The target is small ribosomal subunit protein bS6 from Chloroflexota.

Target sequence: MKNYELVFIVHPDLDENAFKDLVEKVKGWIVEAGGQVTKIDLWGKRRLAYLIRKQREGQYVLMHASMPSSACGVLERNLRFQEPVLRFLLTQQ

Starting binder: GIVLELKDGKVRIELPDFDGSEAERKRAIREALRRFKRENSSLPPDSPKVRTAERMAAFFLGEPIPQ

Computed backbone of the complex, before any changes:
Amino acid sequence: MKNYELVFIVHPDLDENAFKDLVEKVKGWIVEAGGQVTKIDLWGKRRLAYLIRKQREGQYVLMHASMPSSACGVLERNLRFQEPVLRFLLTQQ
Amino acid sequence: GIVLELKDGKVRIELPDFDGSEAERKRAIREALRRFKRENSSLPPDSPKVRTAERMAAFFLGEPIPQ
Repeated sequence: MKNYELVFIVHPDLDENAFKDLVEKVKGWIVEAGGQVTKIDLWGKRRLAYLIRKQREGQYVLMHASMPSSACGVLERNLRFQEPVLRFLLTQQ
Repeated sequence: GIVLELKDGKVRIELPDFDGSEAERKRAIREALRRFKRENSSLPPDSPKVRTAERMAAFFLGEPIPQ
């Protein structure tokens, strides 16, 4: 078990219910991998410092998680399949 | 403003929304990283905390993430 921080940017036009469902889905992948989410910071919509897929804004989510290192690859692969996720970064703390 | 700091042994970032051009936002993120390195100059430049701060800044800048 190691401490990770996941930051991901969600499409600004994703409606509130779909956004909440996405956040819960990401939490679920961490739990399914034997980890736990220790903190979630919903920063809300922010102007990006760059364009990504023609978006000037994105919804930022920051998660703190404790999980086995073996979960990182699966989590990142699952995030890559989420169309509303514009970009993500997983770092070990 | 932008917060990039070492707190409780962890790299902490807050990115408030602010008015400004793309160039101004990028400059603010780069300045926050420079401040982080200055305020934590006792850390080796290749330490995990400095690398994490560099990776976070690159992420918000839209630049390739350094290893």

All structures and binding outcomes here are computed predictions; none comes from an assay.

Grafting aspartate 17 to glutamine and isoleucine 65 to glutamate onto the starting binder loosens its predicted grip. Both sit in loops, where Asp17 forms a salt bridge with target Arg47 and Ile65 rests on target Leu89. The candidate cannot be placed reliably, perhaps through losing a charge pair or a hydrophobic contact. The starting binder remains the incumbent.

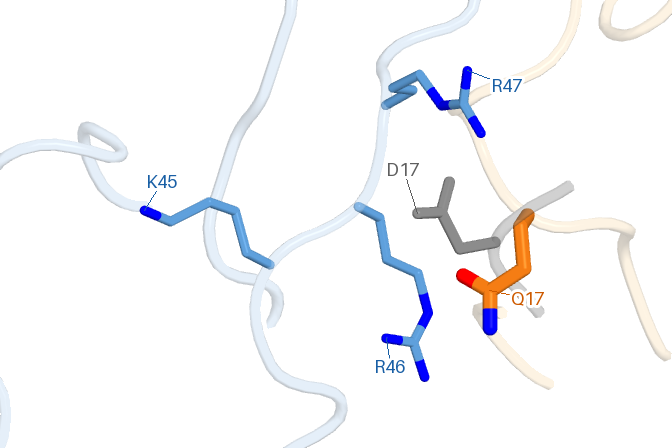
Aspartate 17 to glutamine, overlaid on the earlier pose, with the old side chain gray, the new one orange and target Lys45, Arg46 and Arg47 blue. These views use one predicted model apiece and draw its polar contacts as dashes; only those that persist from model to model count as bonds in the text.

Mutating leucine 61 to proline and glutamate 63 to threonine appears to impair predicted binding severely. Leu61, in the second helix, grazes target Tyr50, and Glu63 makes a backbone hydrogen bond with target Arg87. The candidate's position is uncertain; proline may distort the helix end. Both mutations are dropped.

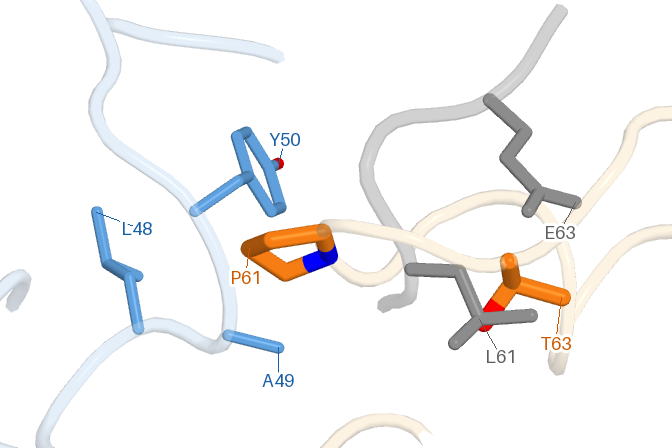
Leucine 61 to proline and glutamate 63 to threonine, overlaid on the earlier pose, near target Leu48, Ala49 and Tyr50.

Within the binder, changing arginine 25 to lysine and methionine 56 to glycine decreases predicted affinity. Arg25, in the first helix, lies against target Arg47 and Ala49, while Met56 brushes target Leu89. No dependable arrangement emerges. Lysine keeps a positive charge near Arg47, and glycine may weaken the second helix. The incumbent stays.

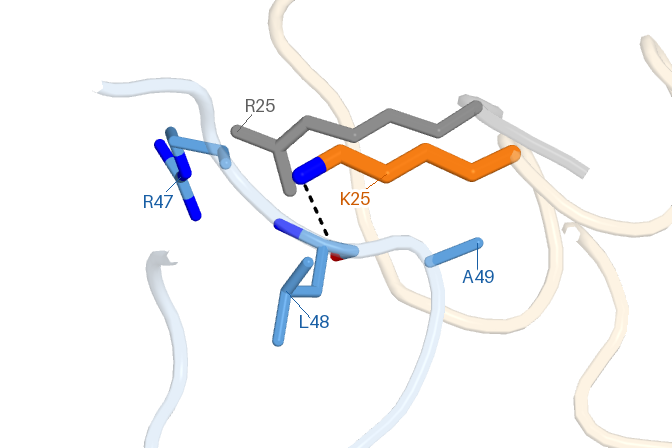
Arginine 25 to lysine, near target Arg47, Leu48 and Ala49.

Introducing aspartate 17 to histidine and phenylalanine 59 to tyrosine sharply lowers predicted affinity. Phe59, in the second helix, nestles among target Val7, Ile9, Arg87, Phe88 and Leu89. A hydroxyl may suit this largely hydrophobic patch poorly, but position 17 also loses its negative charge. The candidate has no reliable pose and is discarded.

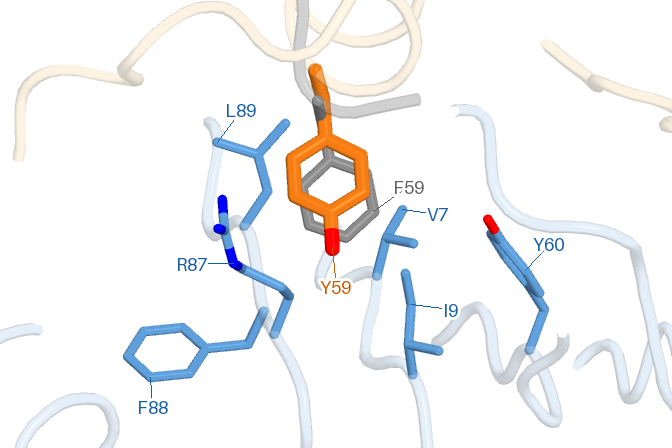
Phenylalanine 59 to tyrosine, near target Val7, Ile9 and Phe88.

Grafting lysine 26 to arginine and phenylalanine 59 to isoleucine onto the incumbent loosens its modelled grip. Lys26, in the first helix, rests on target Ala49, and arginine is a conservative replacement. Branched isoleucine may fill the patch less well than a flat ring, though the placement is too uncertain to tell. Neither is kept.

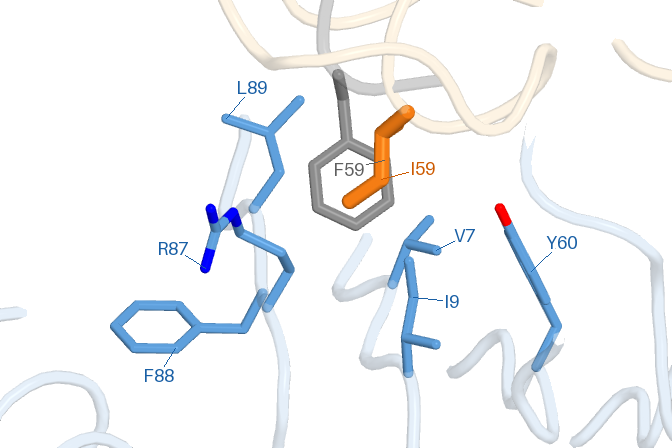
Phenylalanine 59 to isoleucine, near target Val7, Ile9 and Phe88.

Mutating glutamate 22 to proline and threonine 52 to lysine appears to improve predicted binding. Pro22, in the first helix, keeps the contact with target Ala49 but gives up Tyr50. Where Thr52 only skimmed the target from the second helix, lysine forms a salt bridge with Glu5, lies against Thr91 and hydrogen-bonds to the Gln92 backbone. That reach and charge plausibly help. This candidate becomes the incumbent.

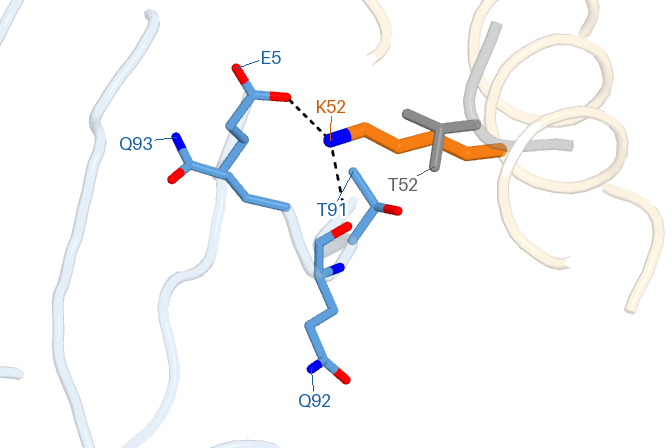
Threonine 52 to lysine, near target Glu5, Thr91 and Gln92.

Changing leucine 15 to proline and arginine 25 to glutamine increases the binder's computed affinity. Loop residue Leu15 has no lasting contact in the incumbent, whereas proline settles on target Trp43, as does binder Ile13. Gln25 still meets target Ala49, and its neutrality may suit the neighbourhood of target Arg47. Both mutations carry forward.

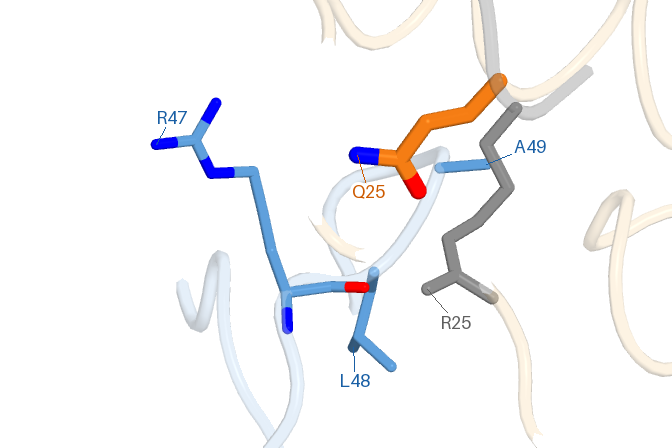
Arginine 25 to glutamine, near target Arg47, Leu48 and Ala49.

Introducing phenylalanine 18 to proline and methionine 56 to leucine raises predicted affinity. Phe18 lies along target Lys45, Arg46 and Arg47, but proline only grazes the arginines. Leu56 stays as marginal as methionine, and binder Lys10 picks up target Gln93. The contacts hardly explain the gain; a stiffer loop might. Both are kept.

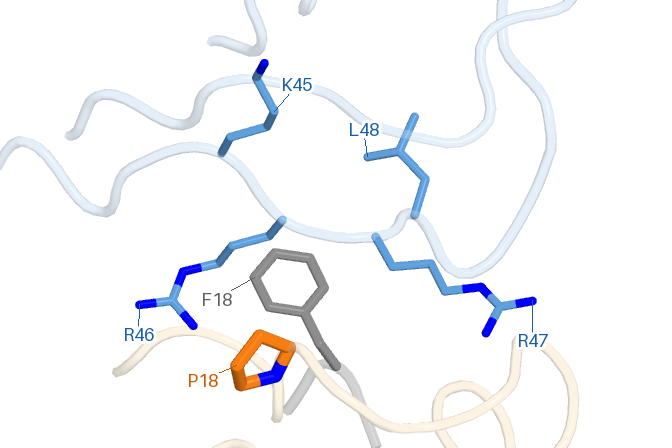
Phenylalanine 18 to proline, near target Lys45, Arg46 and Arg47.

Grafting lysine 26 to arginine and glutamate 39 to arginine onto the incumbent leaves its predicted grip about the same. Arg26 adds a hydrogen bond to the backbone of target Ala49, but binder Lys10 leaves target Gln93. Position 39, in the first helix, makes no lasting contact either way. The incumbent stays.

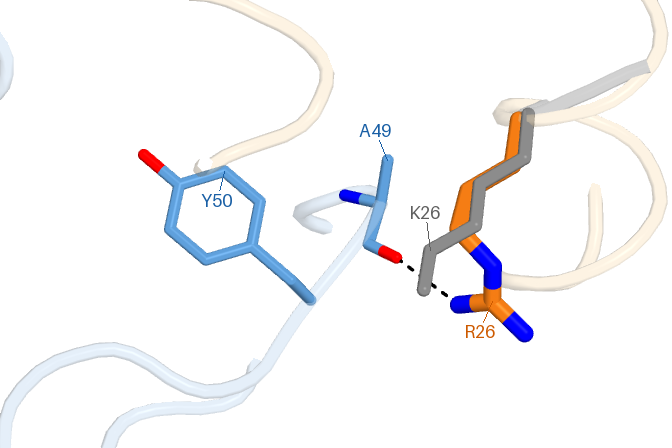
Lysine 26 to arginine, near target Ala49 and Tyr50.

Mutating valine 3 to threonine, isoleucine 13 to valine and lysine 26 to arginine appears to improve modelled binding. In the binder's strands, position 3 stays clear of the target and Val13 preserves the contact with target Trp43. Arg26 again bonds to target Ala49, and binder Pro16 gains target Tyr60, while other contacts lapse. Since Arg26 brought no net gain in the previous candidate, it cannot simply take the credit. All three carry forward.

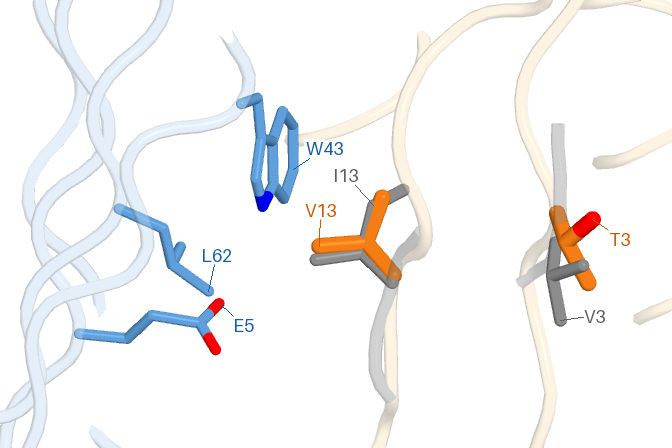
Isoleucine 13 to valine and valine 3 to threonine, with target Glu5, Trp43 and Leu62.

Changing arginine 26 to tryptophan and phenylalanine 59 to glycine greatly decreases the binder's predicted affinity. Glycine leaves no side chain for the hydrophobic patch, and tryptophan may not reproduce arginine's bond to target Ala49. The candidate cannot be positioned with confidence and is dropped.

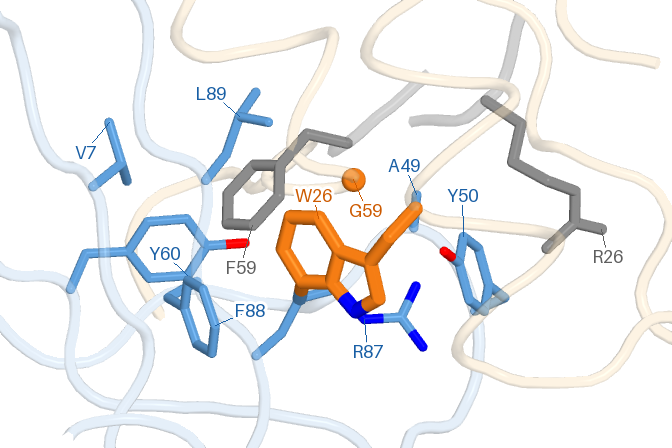
Phenylalanine 59 to glycine and arginine 26 to tryptophan, with target Val7, Ala49, Tyr50 and Phe88.

Introducing aspartate 17 to proline and glycine 20 to glutamate raises computed affinity. Asp17 no longer holds any steady contact, and proline just reaches target Arg46. Glu20 loses glycine's backbone hydrogen bond with target Arg47, but binder Gln25 bonds to that residue's backbone. Binder Pro16 shifts from target Trp43 and Tyr60 onto Arg46, joined by binder Pro18. The loop may simply sit better. This is the new incumbent.

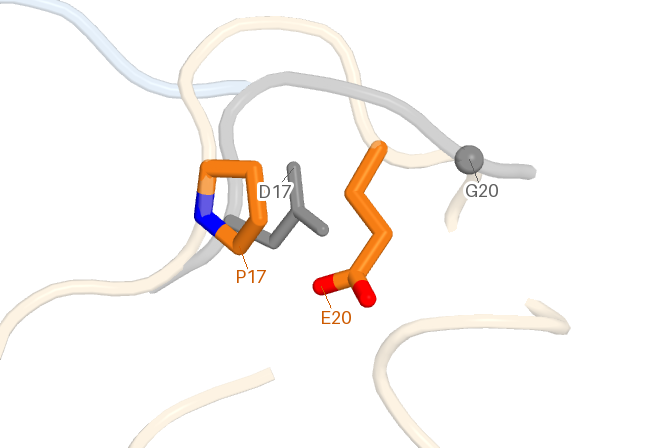
Glycine 20 to glutamate and aspartate 17 to proline, with no target residue close enough to draw.

Grafting proline 18 to phenylalanine and glutamate 63 to tryptophan onto the incumbent leaves its predicted grip essentially unchanged. Either residue at 18 rests on target Arg46, and Trp63 keeps the backbone hydrogen bond with target Arg87. The added bulk seems to offer little, and neither mutation is kept.

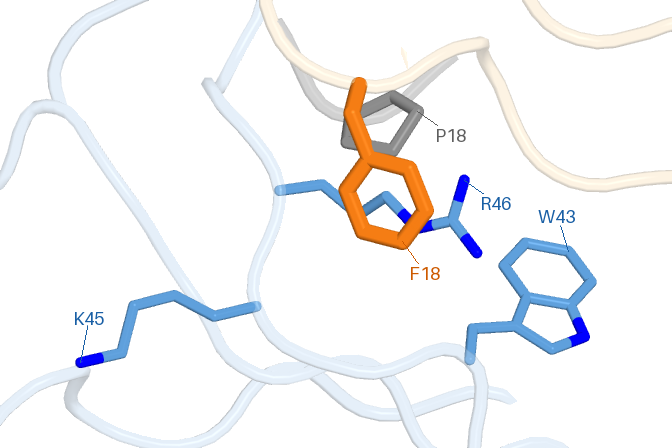
Proline 18 to phenylalanine, near target Trp43, Lys45 and Arg46.

Mutating glutamine 25 to arginine and arginine 26 to lysine appears to impair predicted binding. Arg25 retains glutamine's contacts but returns positive charge to the vicinity of target Arg47. Lys26 still touches target Ala49, yet loses the hydrogen bond to it and the contact with target Tyr50. Either could be costly, and the incumbent stays.

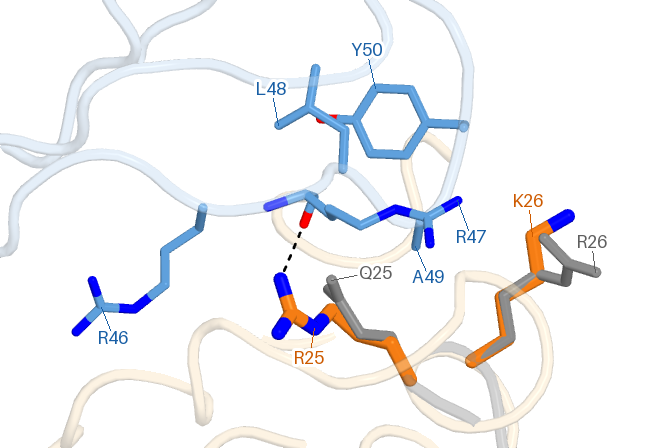
Glutamine 25 to arginine and arginine 26 to lysine, near target Arg47, Ala49 and Tyr50.

Changing arginine 55 to glutamine and proline 64 to arginine does not appreciably alter the binder's predicted affinity. Arg55, in the second helix, leans on target Leu89, which glutamine only brushes. Loop position 64 skims target Arg87 before and after. These contacts seem peripheral, and neither mutation is adopted.

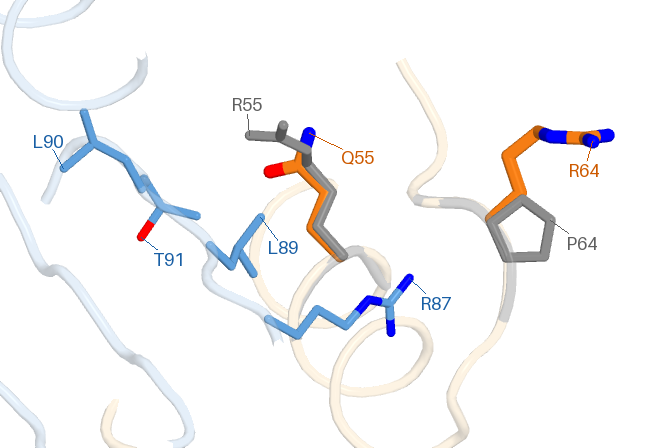
Arginine 55 to glutamine and proline 64 to arginine, near target Arg87, Leu89 and Thr91.

Introducing phenylalanine 59 to methionine and glycine 62 to glutamate sharply lowers predicted affinity. Met59 meets the same target residues as phenylalanine, and Glu62 contacts target Tyr50 more fully than glycine, so the contacts do not explain the loss. Methionine may fit less snugly, or the loop may need glycine's flexibility. Both are dropped.

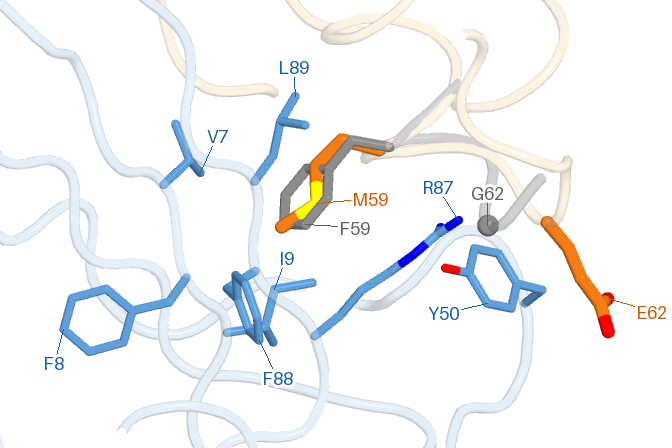
Phenylalanine 59 to methionine and glycine 62 to glutamate, near target Val7, Ile9, Tyr50 and Phe88.

Grafting proline 17 to aspartate and phenylalanine 59 to glutamate onto the incumbent greatly loosens its predicted grip. Pro17 has only a glancing contact with target Arg46, whereas glutamate would put a charge into the hydrophobic patch, the likelier problem. No trustworthy pose results, and the incumbent stays.

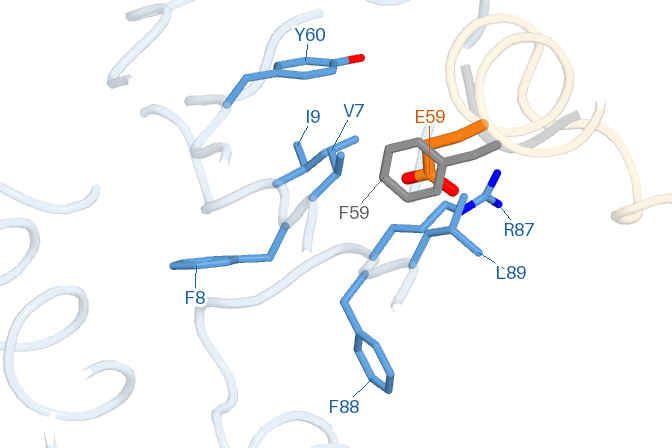
Phenylalanine 59 to glutamate, near target Val7, Ile9 and Phe88.

The best design is this incumbent, which has a confidently modelled interface and is predicted to bind far better than the start. It carries Thr3, Val13, Pro15, Pro17, Pro18, Glu20, Pro22, Gln25, Arg26, Lys52 and Leu56.

Final binder: GITLELKDGKVRVEPPPPDESPAEQRRAIREALRRFKRENSSLPPDSPKVRKAERLAAFFLGEPIPQ

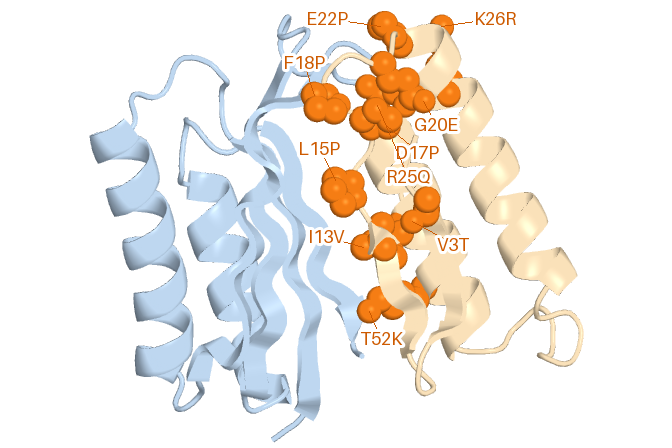
The final complex, with the target pale blue, the binder pale orange and side chains that differ from the start as orange spheres.

Above all, the predictions favor phenylalanine at binder position 59, on the target patch formed by Val7, Ile9, Arg87, Phe88 and Leu89. Every replacement fared worse, though always alongside another mutation. Around it, the models place binder Phe60 on target Trp43 and Tyr60, Leu61 on target Tyr50 and Ile65 on target Leu89, with backbone hydrogen bonds securing target Arg87.

Elsewhere they favor compact nonpolar residues at binder 13 and 15 against target Trp43, and a proline-rich loop along target Arg46. Neutral glutamine at 25 and arginine at 26 supply hydrogen bonds to the target backbone at Arg47 and Ala49, while lysine at 52 pairs with target Glu5. Binder positions 18, 55, 63 and 64 look more tolerant. The predictions argue against replacing the Phe59 ring and, more tentatively, against positive charge at 25 or new glycines and prolines in the second helix.